The target is a bacterial addiction module toxin of the RelE/StbE family.

Target sequence: MPAKYLSTDKSVQKQLKKLPLHINEKVIKVLSVIQENPLSGVRLHGDLKNYYKFRVGDYRIIYKFDKTLSIVEILKVEHRQGVYR

Starting antibody Fv, numbered sequentially along each chain: VH: DVQLQESGPSLVKPSQTLSLTCSVTGDSIENNINSWIRKFPGNRLEYMGYVLKDRKREYNPSLKSRISITRDTSKNQYYLDLNSVTTEDTATYYCANNAGVYWGQGTLVTVSA VL: DIVLTQSPATLSVTPGNSVSLSCRASQSIILFLHWYQQKSHESPRLLIKYSKKLESGIPSRFSGSGSGTDFTLSINSVETEDFGMYFCQQTFSFPFTFGGGTKLEIK

All structures and binding effects described here are computed predictions rather than measurements.

Predicted binding by the light-chain S51M variant far surpasses that of the starting design. Ser51 in CDR-L2 has no steady target contact, while the longer methionine just reaches the target's helical Ile28. Nearby, light-chain Leu31 leaves Ile28 and settles against target Leu6 and Ser32. Methionine's own contact is slight, so the gain may owe more to this repacking. The variant becomes the current lead.

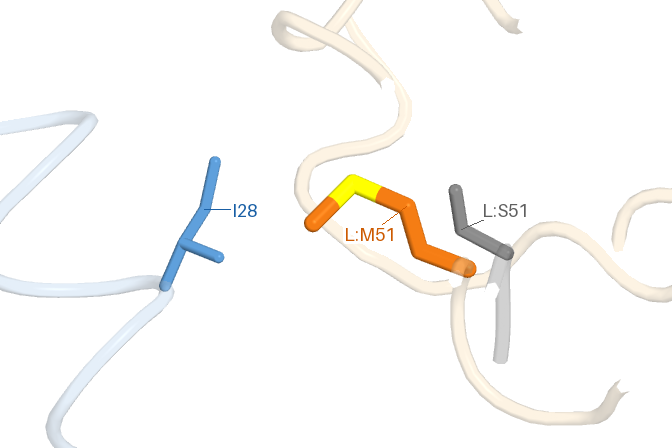
Light-chain S51M near target Ile28, with the old side chain gray, the new one orange and target residues blue. The close-ups each come from a single predicted structure, whose polar contacts are dashed; the text counts only contacts that most of the models share.

The heavy-chain D27Y mutation has no net effect on modelled binding. Asp27 in CDR-H1 only grazes target Lys4, and tyrosine finds no lasting partner. Elsewhere, light-chain Ile30 gains contact with target Leu16, while light-chain Lys53 loses a hydrogen bond to target Ser32. Position 27 appears peripheral, and the lead is unchanged.

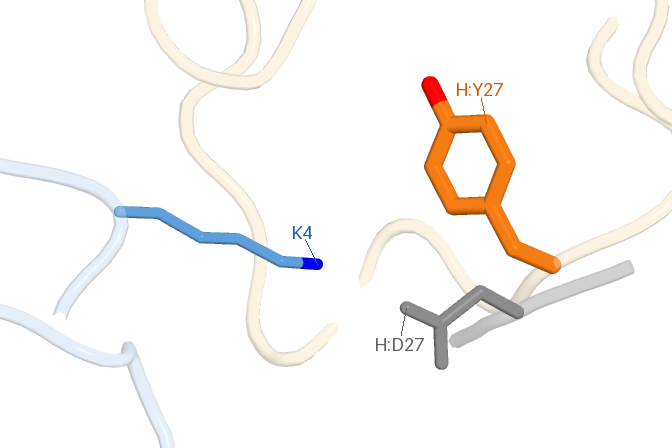
Heavy-chain D27Y with target Lys4.

For heavy-chain A99G, the prediction is enhanced binding. Ala99 in CDR-H3 rests against target Tyr5, a strand residue, and hydrogen-bonds to it through the backbone. Glycine gives up the packing but keeps the bond, while heavy-chain Asn98 gains contact with target Lys4 and light-chain Ile30 with target Leu16. Removing the methyl group may let the loop settle more comfortably. A99G joins S51M in the current lead.

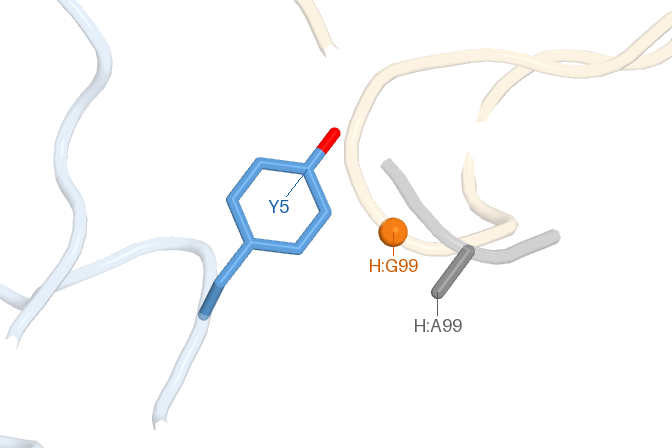
Heavy-chain A99G beside target Tyr5, with the old binder laid onto the new pose.

Light-chain K53I likely disfavors complex formation strongly. Lys53 in CDR-L2 lies against the target's helical Glu36 and forms a salt bridge with it. Isoleucine cannot pair with that charge, and the variant yields no reliable bound structure. The acidic patch probably prefers a long, basic partner, and the lead keeps lysine.

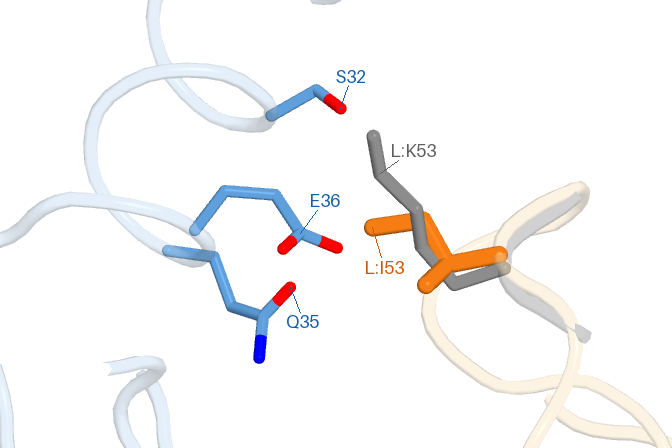
Light-chain K53I laid onto the earlier design's pose, with target Ser32, Gln35 and Glu36.

Modelled binding by the light-chain L31H variant falls far below that of the current lead. This CDR-L1 leucine nestles against the target's Leu6, Leu31 and Ser32, bridging a strand and a helix. With histidine, the antibody cannot be placed with confidence. A flat, polar ring plausibly fits this largely nonpolar patch poorly, and the mutation is dropped.

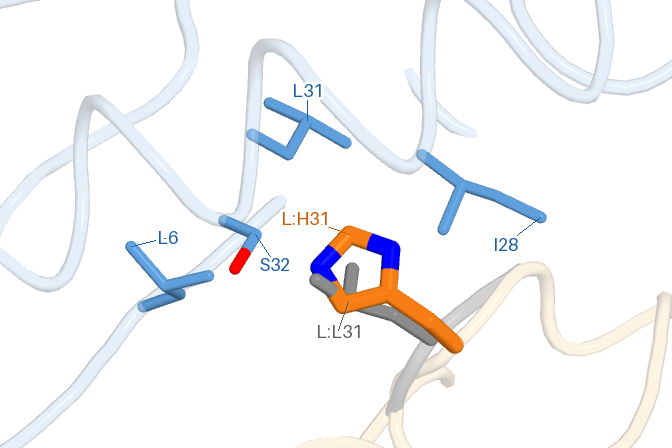
Light-chain L31H laid onto the earlier design's pose, with target Leu6, Ile28, Leu31 and Ser32.

The light-chain Y50N mutation brings a large predicted impairment. Tyr50 in CDR-L2 lies against target Tyr5, Leu6 and Gln35, and hydrogen-bonds to the Leu6 backbone. The asparagine variant has no dependable binding geometry. Asparagine can form hydrogen bonds too, but presumably lacks the reach and aromatic surface needed here, so tyrosine stays.

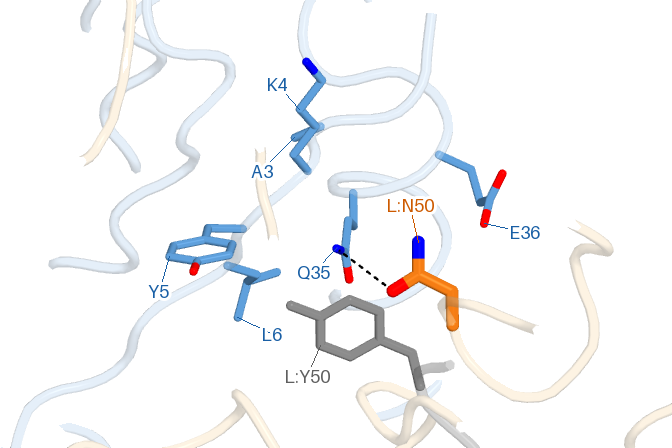
Light-chain Y50N with target Ala3 through Leu6, Gln35 and Glu36.

For light-chain F92D, the prediction is sharply reduced binding. Phe92 in CDR-L3 covers the target's helical Gln13 and Leu16, while its backbone hydrogen-bonds to Thr8 and Gln13. Aspartate leaves the bound arrangement uncertain. Although it offers the same backbone groups, it puts a small, charged side chain where the ring met Leu16, which may undermine the whole contact. The lead retains phenylalanine.

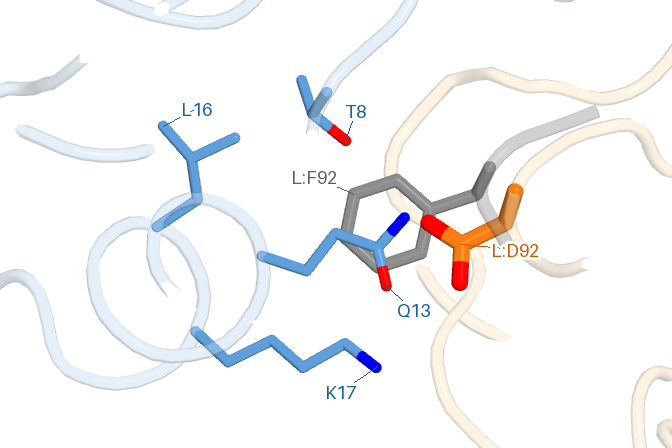
Light-chain F92D with target Thr8, Gln13, Leu16 and Lys17.

Heavy-chain N31L likely disfavors complex formation. Asn31 in CDR-H1 brushes target Lys4, Thr68 and Leu69, and leucine keeps only the faint contacts with Thr68 and Leu69. Heavy-chain Ile33 loses target Ile71, and heavy-chain Lys53 loses its salt bridge to target Asp66. These losses may outweigh a new hydrogen bond from heavy-chain Asn98 to target Tyr5 and new packing of light-chain Lys53 against target Gln35. The mutation is not kept.

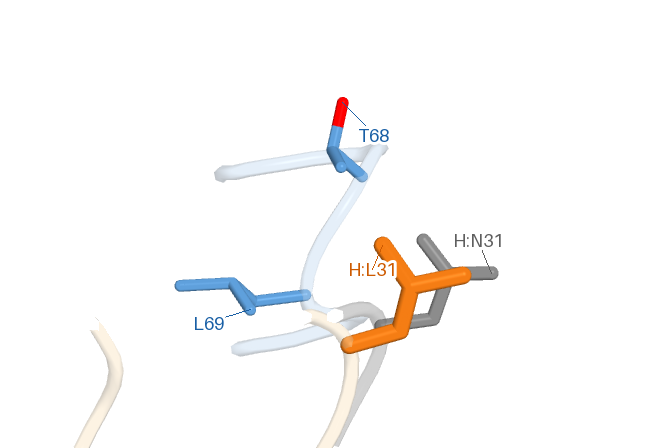
Heavy-chain N31L near target Thr68 and Leu69.

Predicted binding by the heavy-chain L52T variant resembles that of the current lead. Leu52 in CDR-H2 contacts target Leu69 and Ile71, whereas the smaller threonine only skims Leu69. Heavy-chain Lys53 now meets target Thr68 and light-chain Ser28 hydrogen-bonds to target Asn24, but heavy-chain Asp54 approaches the like-charged target Asp66. Either these shifts balance or the leucine contributes little. The lead is unchanged.

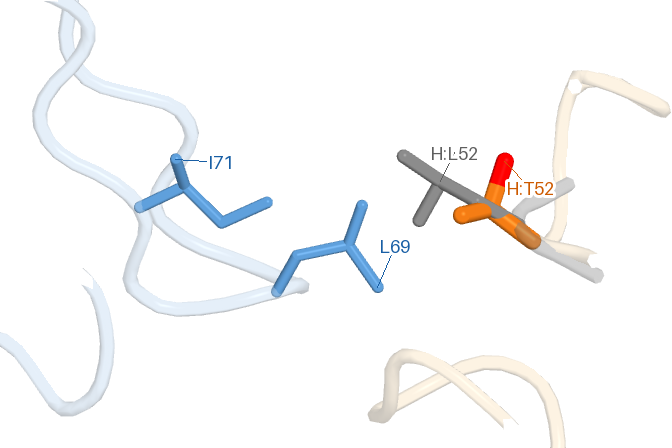
Heavy-chain L52T with target Leu69 and Ile71.

The light-chain L31D mutation severely impairs modelled binding. Leucine's contacts with target Leu6, Leu31 and Ser32 give way to a complex that cannot be reliably modelled. Burying a carboxylate among leucines would cost hydration with little in return. As with histidine, polarity seems unwelcome, and leucine remains.

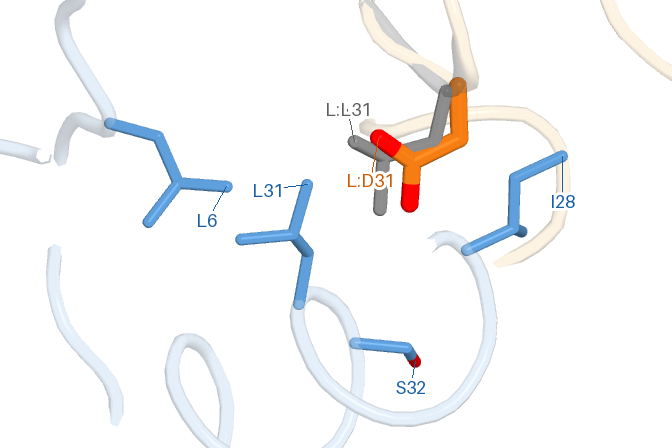
Light-chain L31D laid onto the earlier design's pose, with target Leu6, Ile28, Leu31 and Ser32.

For light-chain S93Q, the prediction is essentially unchanged binding. Ser93 in CDR-L3 hydrogen-bonds to target Gln13, and glutamine rests against that residue instead. One modest interaction appears to substitute for another, so the lead keeps serine.

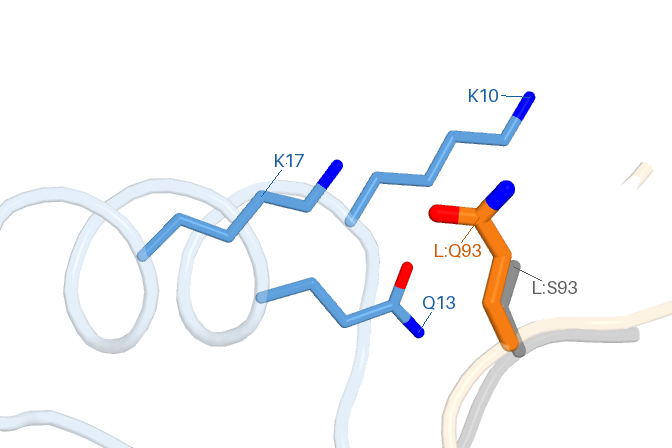
Light-chain S93Q with target Lys10, Gln13 and Lys17.

Light-chain I30W likely favors complex formation. Ile30 in CDR-L1 contacts target Leu16 and Ile28. Tryptophan preserves both and extends to Asn24 and Val27. Its broad indole ring probably covers this mostly hydrophobic helical surface more fully. I30W joins S51M and A99G in the current lead.

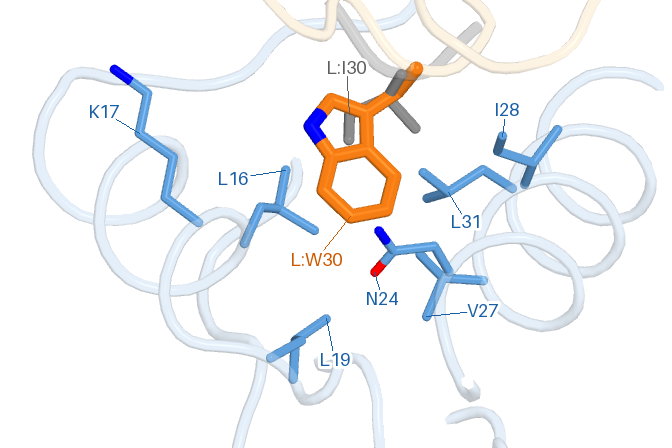
Light-chain I30W with target Leu16, Lys17, Leu19, Asn24, Val27, Ile28 and Leu31.

Computed binding by the heavy-chain L52F variant is comparable to that of the current lead. Leucine here contacts target Leu69, and phenylalanine adds Tyr5. Heavy-chain Asn31 also meets target Leu69, heavy-chain Arg55 forms a salt bridge with target Glu73, and light-chain Met51 presses against target Ile28. However, heavy-chain Asn98 and Gly99 lose their backbone hydrogen bonds to Tyr5, possibly cancelling those gains. Like threonine, phenylalanine is tolerated but not adopted.

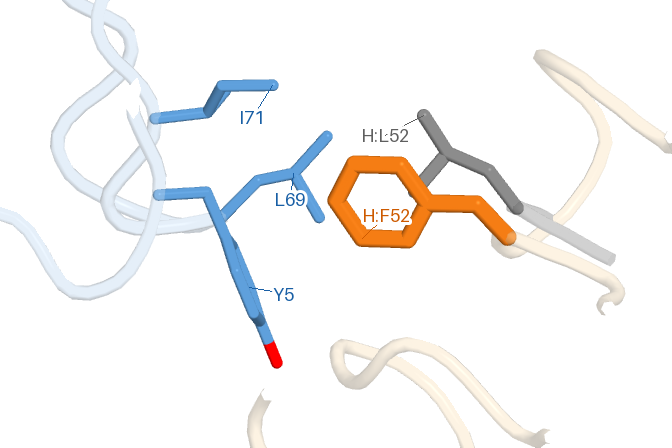
Heavy-chain L52F with target Tyr5, Leu69 and Ile71.

The heavy-chain N98T mutation produces no net change in predicted binding. Asn98 in CDR-H3 lies against target Lys4 and makes a backbone hydrogen bond to Tyr5. Threonine instead packs against Tyr5, as does light-chain Phe96, while heavy-chain Gly99 loses its bond to that residue. Packing seems to compensate for hydrogen bonding, and the lead stays the same.

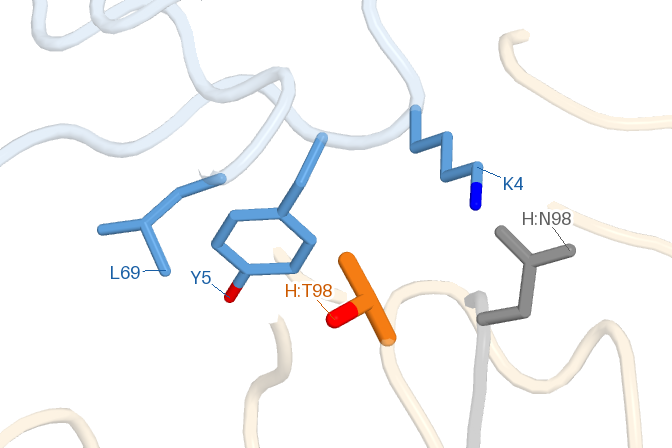
Heavy-chain N98T with target Lys4, Tyr5 and Leu69.

For light-chain L31S, the prediction is greatly reduced binding. Serine loses leucine's contacts with target Leu6, Leu31 and Ser32 and only brushes Ile28. Since a small polar residue fares poorly alongside histidine and aspartate, the shared problem is probably the loss of well-fitted nonpolar bulk. The mutation is discarded.

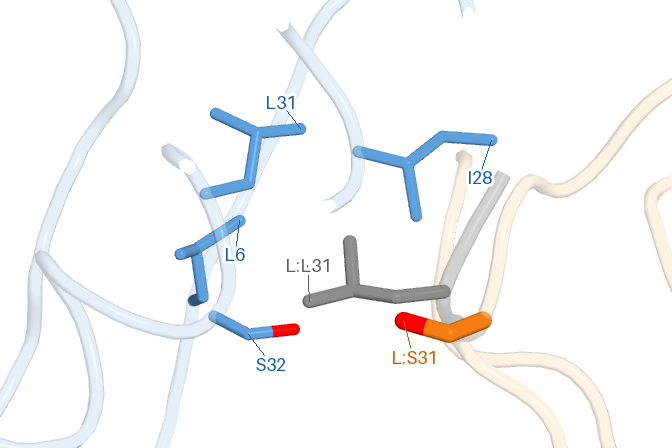
Light-chain L31S with target Leu6, Ile28, Leu31 and Ser32.

The best design overall combines light-chain I30W+S51M with heavy-chain A99G. It is predicted to bind far better than the starting antibody, with a confidently modelled interface.

Final sequence: VH: DVQLQESGPSLVKPSQTLSLTCSVTGDSIENNINSWIRKFPGNRLEYMGYVLKDRKREYNPSLKSRISITRDTSKNQYYLDLNSVTTEDTATYYCANNGGVYWGQGTLVTVSA VL: DIVLTQSPATLSVTPGNSVSLSCRASQSIWLFLHWYQQKSHESPRLLIKYMKKLESGIPSRFSGSGSGTDFTLSINSVETEDFGMYFCQQTFSFPFTFGGGTKLEIK

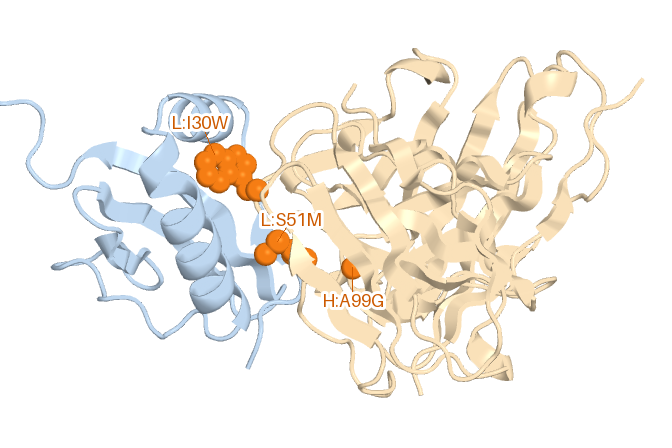
The final complex, with the target pale blue, the binder pale orange and side chains that differ from the start as orange spheres.

For this target, the predictions favor a light chain that covers the Tyr5–Leu6 strand and neighboring helices with substantial hydrophobic side chains. On that chain, they favor tryptophan at 30 against target Leu16, Val27 and Ile28, leucine at 31 against target Leu6 and Leu31, and methionine at 51 near target Ile28. Light-chain Tyr50 and Phe92 combine aromatic packing with hydrogen bonds, and light-chain Lys53 supplies a basic partner for target Glu36. Light-chain Phe32 also contacts the target, but its importance is untested.

On the heavy chain, the predictions favor glycine at 99 beside target Tyr5 and asparagine over leucine at 31. Heavy-chain positions 27, 52 and 98 and light-chain position 93 tolerate the mutations tried without benefit, even when new contacts appear. The changes the predictions most disfavor are polar or charged replacements for light-chain Leu31, small polar or acidic replacements for light-chain Tyr50 and Phe92, and a hydrophobic replacement for light-chain Lys53.